User: The target is a DUF1048 domain-containing protein from Paenibacillus.

Target sequence: MSINDIIVGKKKWRAHVSRVKALPQDYQIVYKEIQKYLFKVGTVELTDWTGLLSGIIDLFEEGAVLGKGVFEVTGSDVAAFCDDLIKDSNT

Starting nanobody, numbered sequentially along the chain: EVQLVESGGGLVQPGGSLRLSCVGSGRFRYLSTMGWYRQAPGQEPEFLARISRLDVTEYADSVKGRFTISRDLAKSTVYLQMDYLKPEDTAVYYCNADLSWLGRDAWGQGTQVTVSS

In silico complex, binder last:
Amino acid sequence: MSINDIIVGKKKWRAHVSRVKALPQDYQIVYKEIQKYLFKVGTVELTDWTGLLSGIIDLFEEGAVLGKGVFEVTGSDVAAFCDDLIKDSNT
Amino acid sequence: EVQLVESGGGLVQPGGSLRLSCVGSGRFRYLSTMGWYRQAPGQEPEFLARISRLDVTEYADSVKGRFTISRDLAKSTVYLQMDYLKPEDTAVYYCNADLSWLGRDAWGQGTQVTVSS
């Protein structure tokens, strides 16, 4: 991991915080729960972590622009949503 | 590692139809925008269609009204329905999973479509 990779990672994290704060409150609450859940299950490699969170934020921004509530995007079972995201045919 | 396998290509007469399938496997495939591209010999790759994670679709003007992209998340499959095929649609068709925020894309190996005149 290079120094440039560390700097890029910090920039992405700050951008993630800013993007999440711009979401409707229901999306922000669920995003935080997703972060906690994915961290606890411990199956996401560190190198994929910031990218996975970026993908979730992209999805939530799209849902918000479309006027959907957060559970219309994730379904009511957020843990099942997370499990589907990280399911790997190679494990 | 996301892996994509295309199928459904073949030989078809002008005016005919084909349905391409792209079966995906691997981690994070459900977060990707999926797309179809084609490349004829000596040509640059051409964007055809994409479908977002929330089923928002976009088409290239050259195929709008003739091609339809859809997905079945339960089967991890993306489809390209191609109607009113023309000889100029002859190309290798590629499926793409856009995971650029992870610093990578996934591509299939392609399926040949030949529209004979």

Model: All structures and outcomes here are computed predictions, not experimental measurements.

User: How does p.Tyr30Gly, in the binder's CDR1, change affinity for the target?

Model: It is predicted to raise it, and this variant becomes the current lead. Tyr30 rests against target Asp84, whereas glycine only grazes target Leu85. Nearby, binder Arg27 gains packing and another hydrogen bond with target Thr43, and binder Leu31 reaches target Ile56. Losing the ring may let the loop settle more closely.

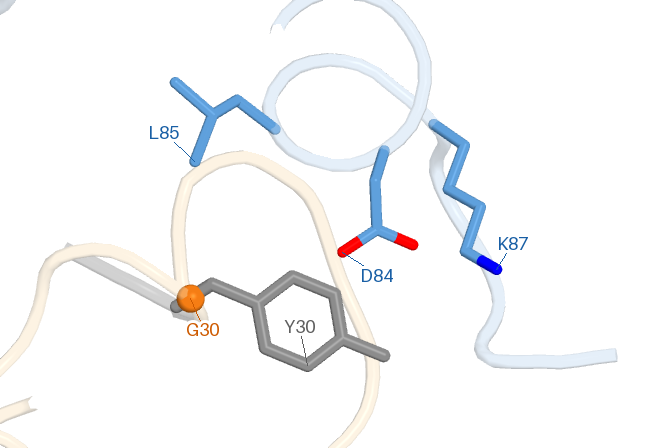
Close-up of p.Tyr30Gly near target Asp84, Leu85 and Lys87, with the old side chain gray, the new one orange and target residues blue. Only one of the repeated predictions is pictured each time, with dashes for its possible hydrogen bonds; a bond that most other predictions lack is treated as absent in the text.

User: What is the net effect of p.Leu54His in CDR2?

Model: A large predicted loss in binding. Leu54 nestles against target Leu59, Glu62, Leu66 and Val73, a mostly hydrophobic patch. With histidine, no reliable bound arrangement emerges. A flat, polar ring is probably a poor partner for those aliphatic side chains.

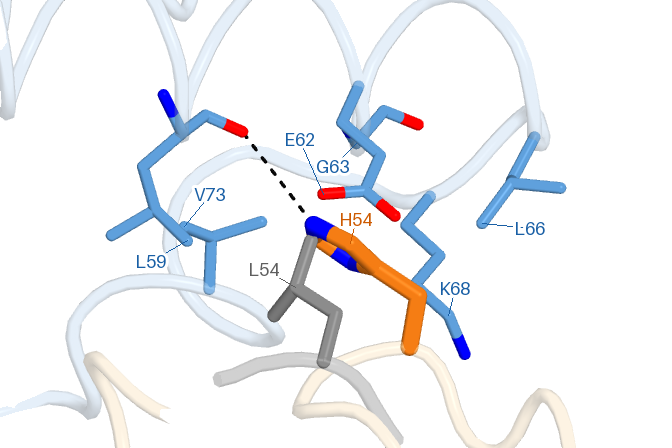
The p.Leu54His edit beside target Leu59, Glu62, Leu66 and Val73.

User: Compared with the current lead, does p.Leu102Arg in CDR3 improve binding?

Model: No, predicted binding declines sharply. Leu102 lies against target Asp48 and Gly51, and the arginine variant cannot be placed with confidence. The nearby acid might seem to invite a positive charge, but glycine leaves a helix's backbone exposed, and that close surface may suit a nonpolar side chain better.

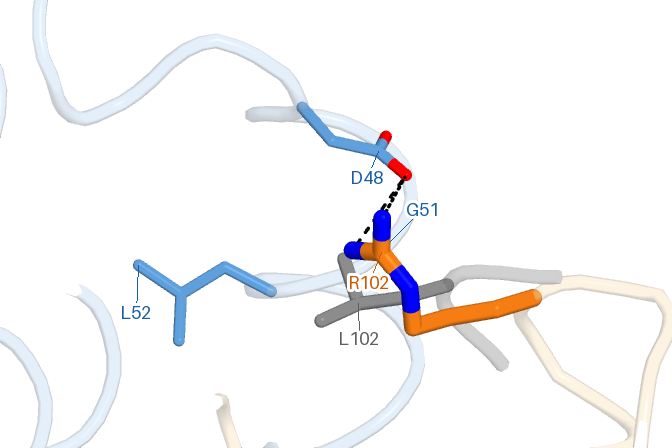
The p.Leu102Arg edit near target Asp48, Gly51 and Leu52.

User: How does p.Leu54Val affect affinity?

Model: It probably lowers it greatly. Leucine's contacts with target Leu59, Glu62, Leu66 and Val73 give way to an uncertain pose. Valine is hydrophobic too, but shorter and branched nearer the backbone, so this patch seems to need leucine's reach and shape as well as its greasiness.

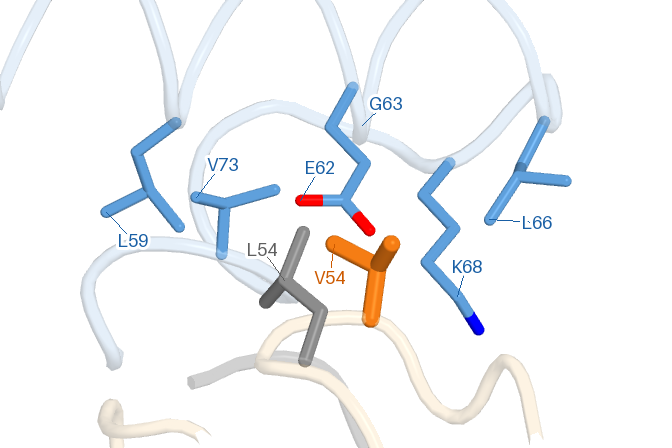
The p.Leu54Val edit among target Leu59, Glu62, Leu66 and Val73.

User: What is the net effect of p.Leu102Val?

Model: A predicted loss in binding. Valine keeps leucine's contact with target Gly51 but loses Asp48. Binder Trp101 also lets go of target Leu52, and binder Arg27 stops packing against target Thr43. Staying nonpolar appears less disruptive than arginine here, though the shorter side chain covers less of the helix.

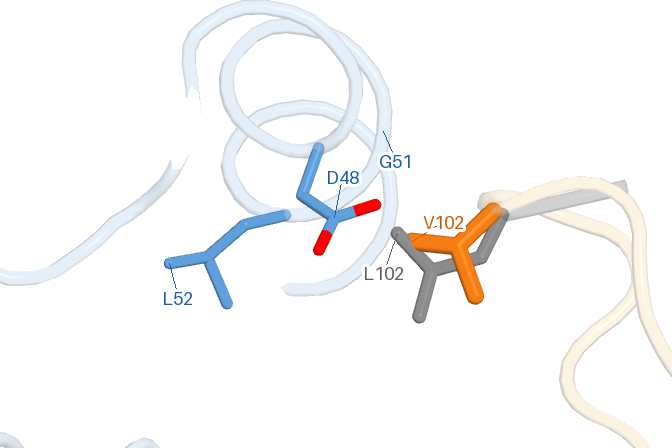
The p.Leu102Val edit beside target Asp48, Gly51 and Leu52.

User: Back in CDR1, does p.Phe28Lys bind better than the current lead?

Model: No, it is predicted to bind far worse. Phe28 sets its ring against target Asp48 and Leu52, while its backbone hydrogen-bonds to that of target Leu85. The lysine variant has no dependable pose. A flexible, charged chain presumably cannot replace the ring's broad packing surface.

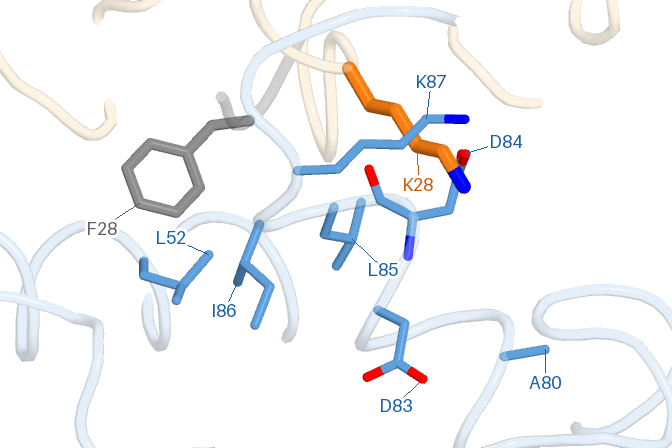
The p.Phe28Lys variant laid onto the earlier design's pose, near target Leu52, Asp84, Leu85 and Ile86.

User: How does p.Phe28Gly change affinity?

Model: It probably lowers it. The backbone bond to target Leu85 survives, but the packing on Asp48 and Leu52 goes, and binder Arg27 loses its hold on target Thr43. New hydrogen bonds from binder Lys75 and Ser76 to target Asn90, and contact between binder Trp101 and target Ser54, apparently fail to make up for this.

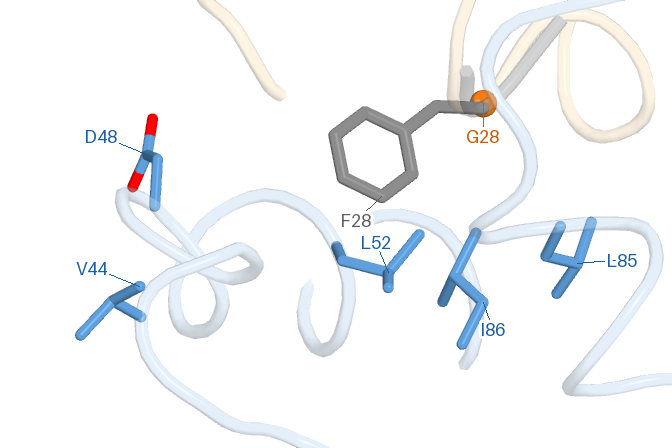
The p.Phe28Gly edit near target Val44, Asp48, Leu52 and Leu85.

User: What is the net effect of p.Phe28Val?

Model: A large predicted loss. Where phenylalanine engages target Asp48, Leu52 and Leu85, valine yields no convincing complex. It fares worse than glycine, so missing bulk is unlikely to be the whole story. Its branching next to the backbone may also disfavor the loop's bound shape.

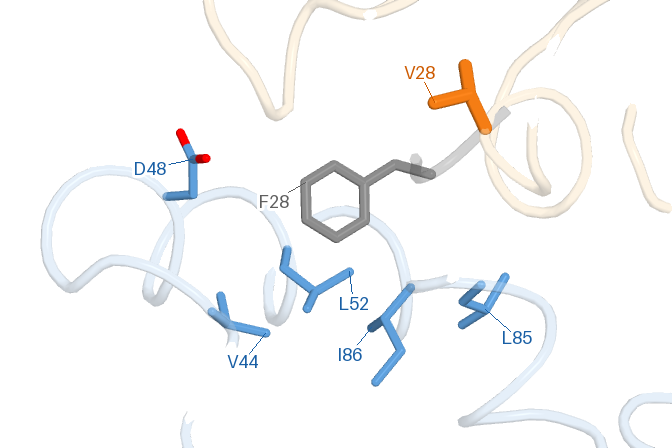
The p.Phe28Val variant laid onto the earlier design's pose, beside target Asp48, Leu52 and Leu85.

User: Does p.Phe28Tyr improve on the current lead?

Model: Yes, predicted binding improves, and this becomes the current lead, with Gly30 retained. Tyrosine keeps the packing on target Asp48 and Leu52 and the backbone bond to Leu85, and adds a hydrogen bond to Asp48. A ring with a polar tip plausibly suits this boundary between a leucine and an acid. The gain comes even though binder Arg27 gives up a hydrogen bond to target Thr43 and its packing on Thr43 and Asp88.

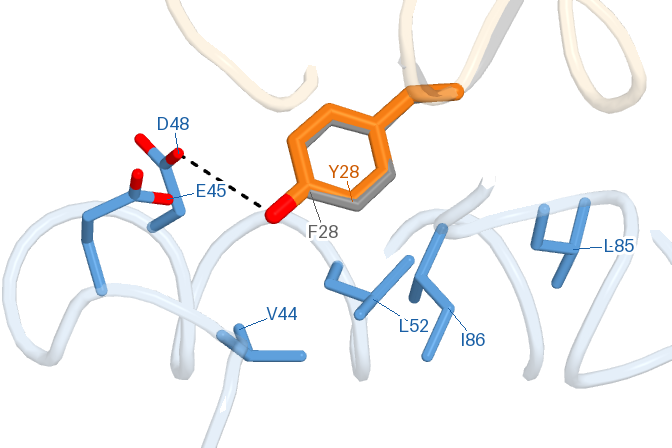
The p.Phe28Tyr edit beside target Asp48, Leu52 and Leu85.

User: How does p.Arg27Tyr, next door, change affinity?

Model: It probably lowers it substantially. Arg27 hydrogen-bonds to the backbones of target Thr43 and Ile86 and leans on Ile86, while tyrosine only brushes target Asp88. The binder shifts, and its Tyr28 gains contact with target Leu85 and Ser89 but loses its Asp48 packing and its backbone bond to Leu85. Arginine's several hydrogen-bond donors may be what holds the loop in register.

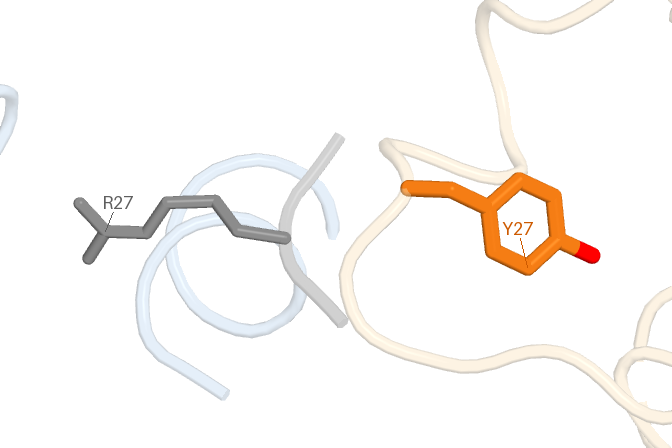
The p.Arg27Tyr edit, with the old binder laid onto the new pose and no target residue close enough to be drawn.

User: What is the net effect of p.Gly26Asp in CDR1?

Model: A large predicted loss, with no trustworthy pose. Gly26 makes only glancing contact with target Lys87, so lost contacts do not explain this. The loop may need glycine's backbone freedom, or the added acid may be unwelcome near target Asp88.

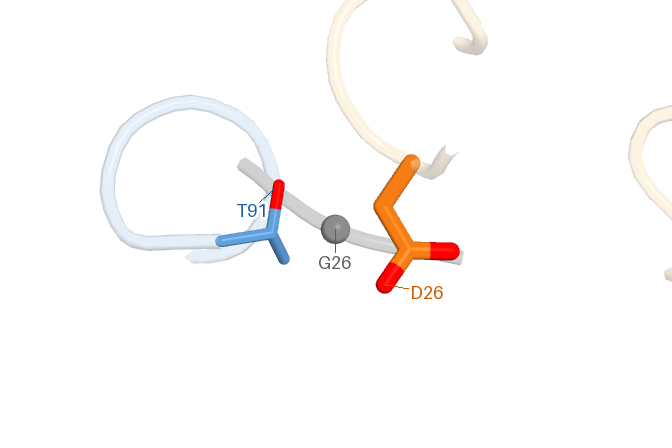
The p.Gly26Asp edit near target Thr91.

User: Does p.Arg27Gly bind better than the current lead?

Model: No, predicted binding falls steeply. The hydrogen bonds to target Thr43 and Ile86 disappear, leaving faint contact with Leu85 and Asp88. Binder Tyr28 picks up target Ile86, while binder Arg53 loses target Phe81. Since removing the side chain is also costly, tyrosine's bulk is probably not the only problem in that variant.

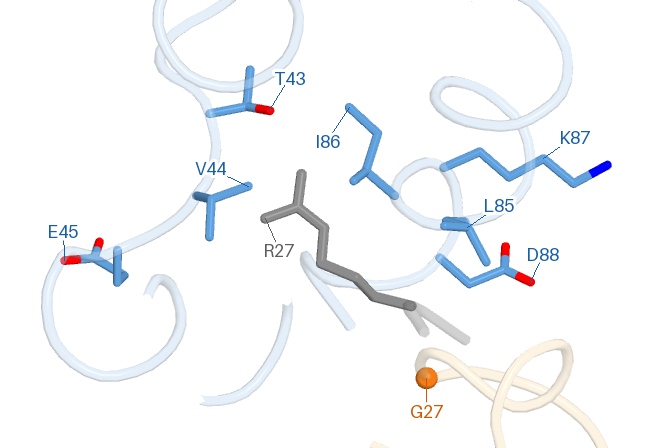
The p.Arg27Gly edit near target Thr43, Leu85, Ile86 and Asp88.

User: How does p.Arg27Pro affect affinity?

Model: It probably lowers it, though less than glycine or tyrosine does. Proline sits against target Ile86 and Asp88 but cannot donate arginine's hydrogen bonds. Again binder Tyr28 gains target Ile86 and binder Arg53 loses target Phe81. The retained packing may cushion the loss.

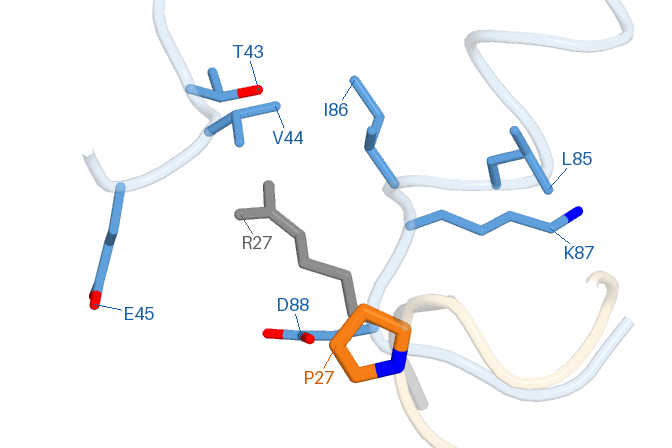
The p.Arg27Pro edit beside target Thr43, Ile86 and Asp88.

User: What is the net effect of p.Ser32Ala in CDR1?

Model: A predicted gain in binding, so Ala32 joins Tyr28 and Gly30 in the current lead. Neither serine nor alanine touches the target consistently, so the contacts offer no explanation. An indirect effect on the loop's shape is possible.

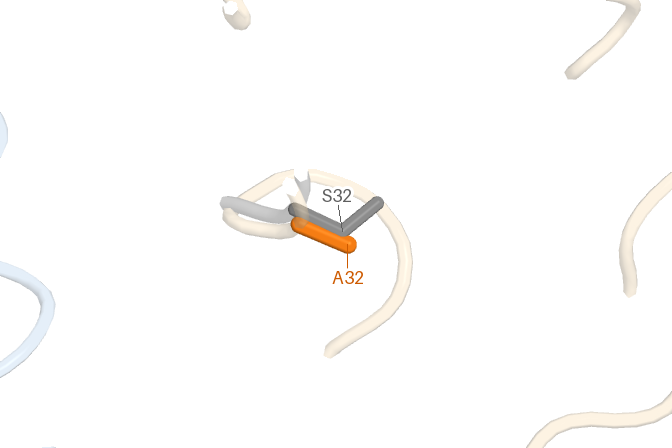
The p.Ser32Ala edit, with no target residue close enough to be drawn.

User: Does p.Arg104Asn in CDR3 improve binding?

Model: No, predicted binding is on a par, and the current lead keeps Arg104. Its salt bridge with target Asp48 is lost, and asparagine makes no lasting contact. However, binder Arg27 regains packing on target Asp88, and binder Tyr28 recovers its hydrogen bond to Asp48, which the current lead lacks. These may compensate, or the salt bridge may simply contribute little.

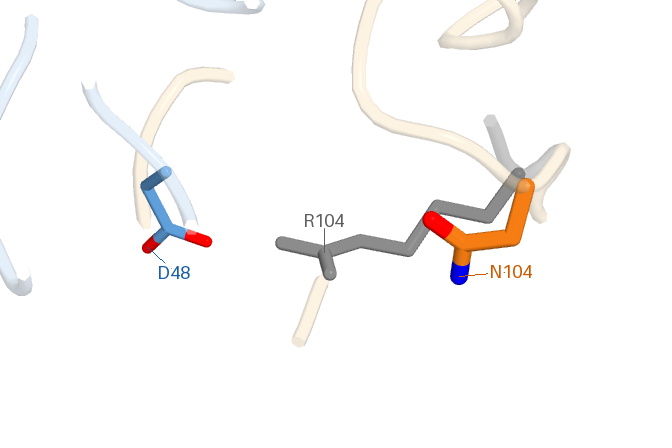
The p.Arg104Asn edit near target Asp48.

User: How does p.Tyr28Arg change affinity?

Model: It probably lowers it greatly. Tyr28 contacts target Asp48, Leu52 and the Leu85 backbone, whereas arginine leaves the pose unresolved. As with lysine, a possible charge pair with Asp48 seems no substitute for an aromatic ring against Leu52.

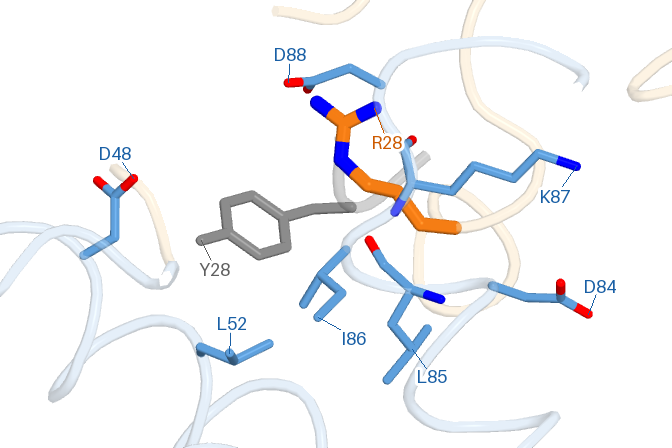
The p.Tyr28Arg variant laid onto the earlier design's pose, near target Asp48, Leu52 and Leu85.

User: What is the net effect of p.Ser52Thr in CDR2?

Model: Essentially none is predicted, so Ser52 stays. Both side chains hydrogen-bond to target Glu62, and threonine also packs against it. The shared hydroxyl seems sufficient, with the extra methyl tolerated but adding little.

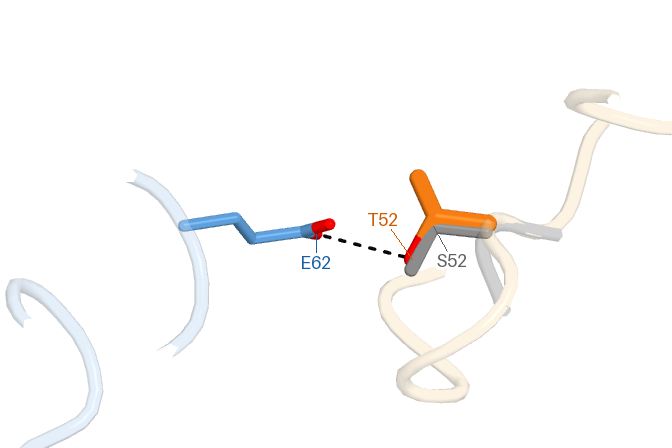
The p.Ser52Thr edit beside target Glu62.

User: Does p.Tyr28Val bind better than the current lead?

Model: No, modelled binding declines sharply. Tyrosine's fit against target Asp48, Leu52 and Leu85 gives way to no credible pose. This echoes valine replacing phenylalanine and again suggests that a small, branched hydrophobe cannot do the ring's job.

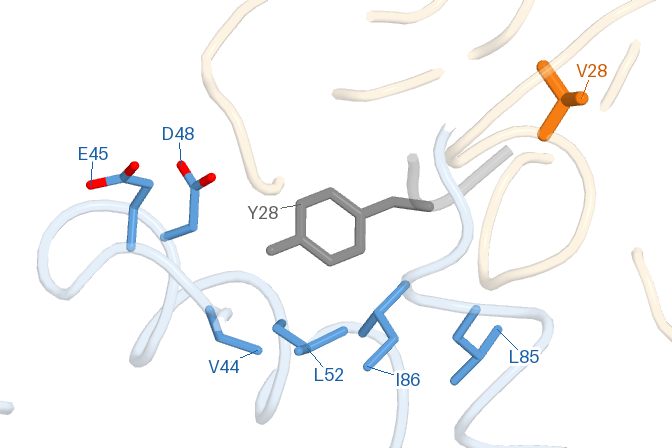
The p.Tyr28Val variant laid onto the earlier design's pose, beside target Asp48, Leu52 and Leu85.

User: How does p.Arg27Val change affinity?

Model: It probably lowers it greatly. In the current lead, Arg27 bonds to the backbones of target Thr43 and Ile86, packs on Ile86 and forms a salt bridge with Asp88. Valine merely skims target Leu85, Ile86 and Asp88. Binder Arg29, Trp101 and Leu102 also lose contacts with target Lys87, Leu52 and Asp48, respectively, suggesting that arginine's reach and polar tip steady the wider interface.

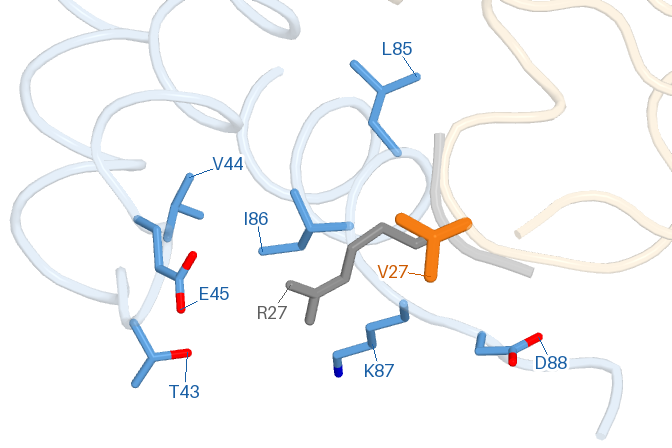
The p.Arg27Val edit near target Thr43, Leu85, Ile86 and Asp88.

User: Which design is best overall, and what does this target want from a binder?

Model: The best carries p.Phe28Tyr, p.Tyr30Gly and p.Ser32Ala. It is predicted to bind far better than the starting nanobody, with a confidently modelled interface.

Its sequence: EVQLVESGGGLVQPGGSLRLSCVGSGRYRGLATMGWYRQAPGQEPEFLARISRLDVTEYADSVKGRFTISRDLAKSTVYLQMDYLKPEDTAVYYCNADLSWLGRDAWGQGTQVTVSS

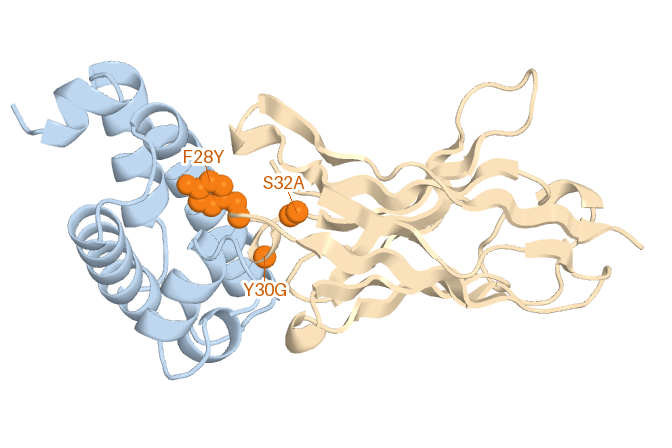
The whole final complex, with the target pale blue, the binder pale orange and side chains that differ from the start as orange spheres.

In CDR1, the predictions favor arginine at binder position 27, reaching target Thr43, Ile86 and Asp88, and an aromatic ring at 28 against target Asp48 and Leu52. Tyrosine does best there, although its hydrogen bond to Asp48 comes and goes. Small residues are favored around them: glycine at 26 and 30, and alanine at 32.

In CDR2 and CDR3, they favor leucine at binder position 54 for the patch around target Leu59, Leu66 and Val73, and leucine at 102 over target Gly51. Binder Leu31, Arg53, Val56 and Trp101 add packing along the target's helices, but no round tests them. There is more freedom at binder position 52, where serine or threonine bonds to target Glu62, and at 104, where asparagine does about as well as arginine.

The predictions argue against replacing binder Arg27, removing the ring at 28, shortening Leu54 or Leu102, or putting histidine at 54 or aspartate at 26. They also disfavor trading the packing at 28 or 102 for a positive charge, however inviting target Asp48 looks.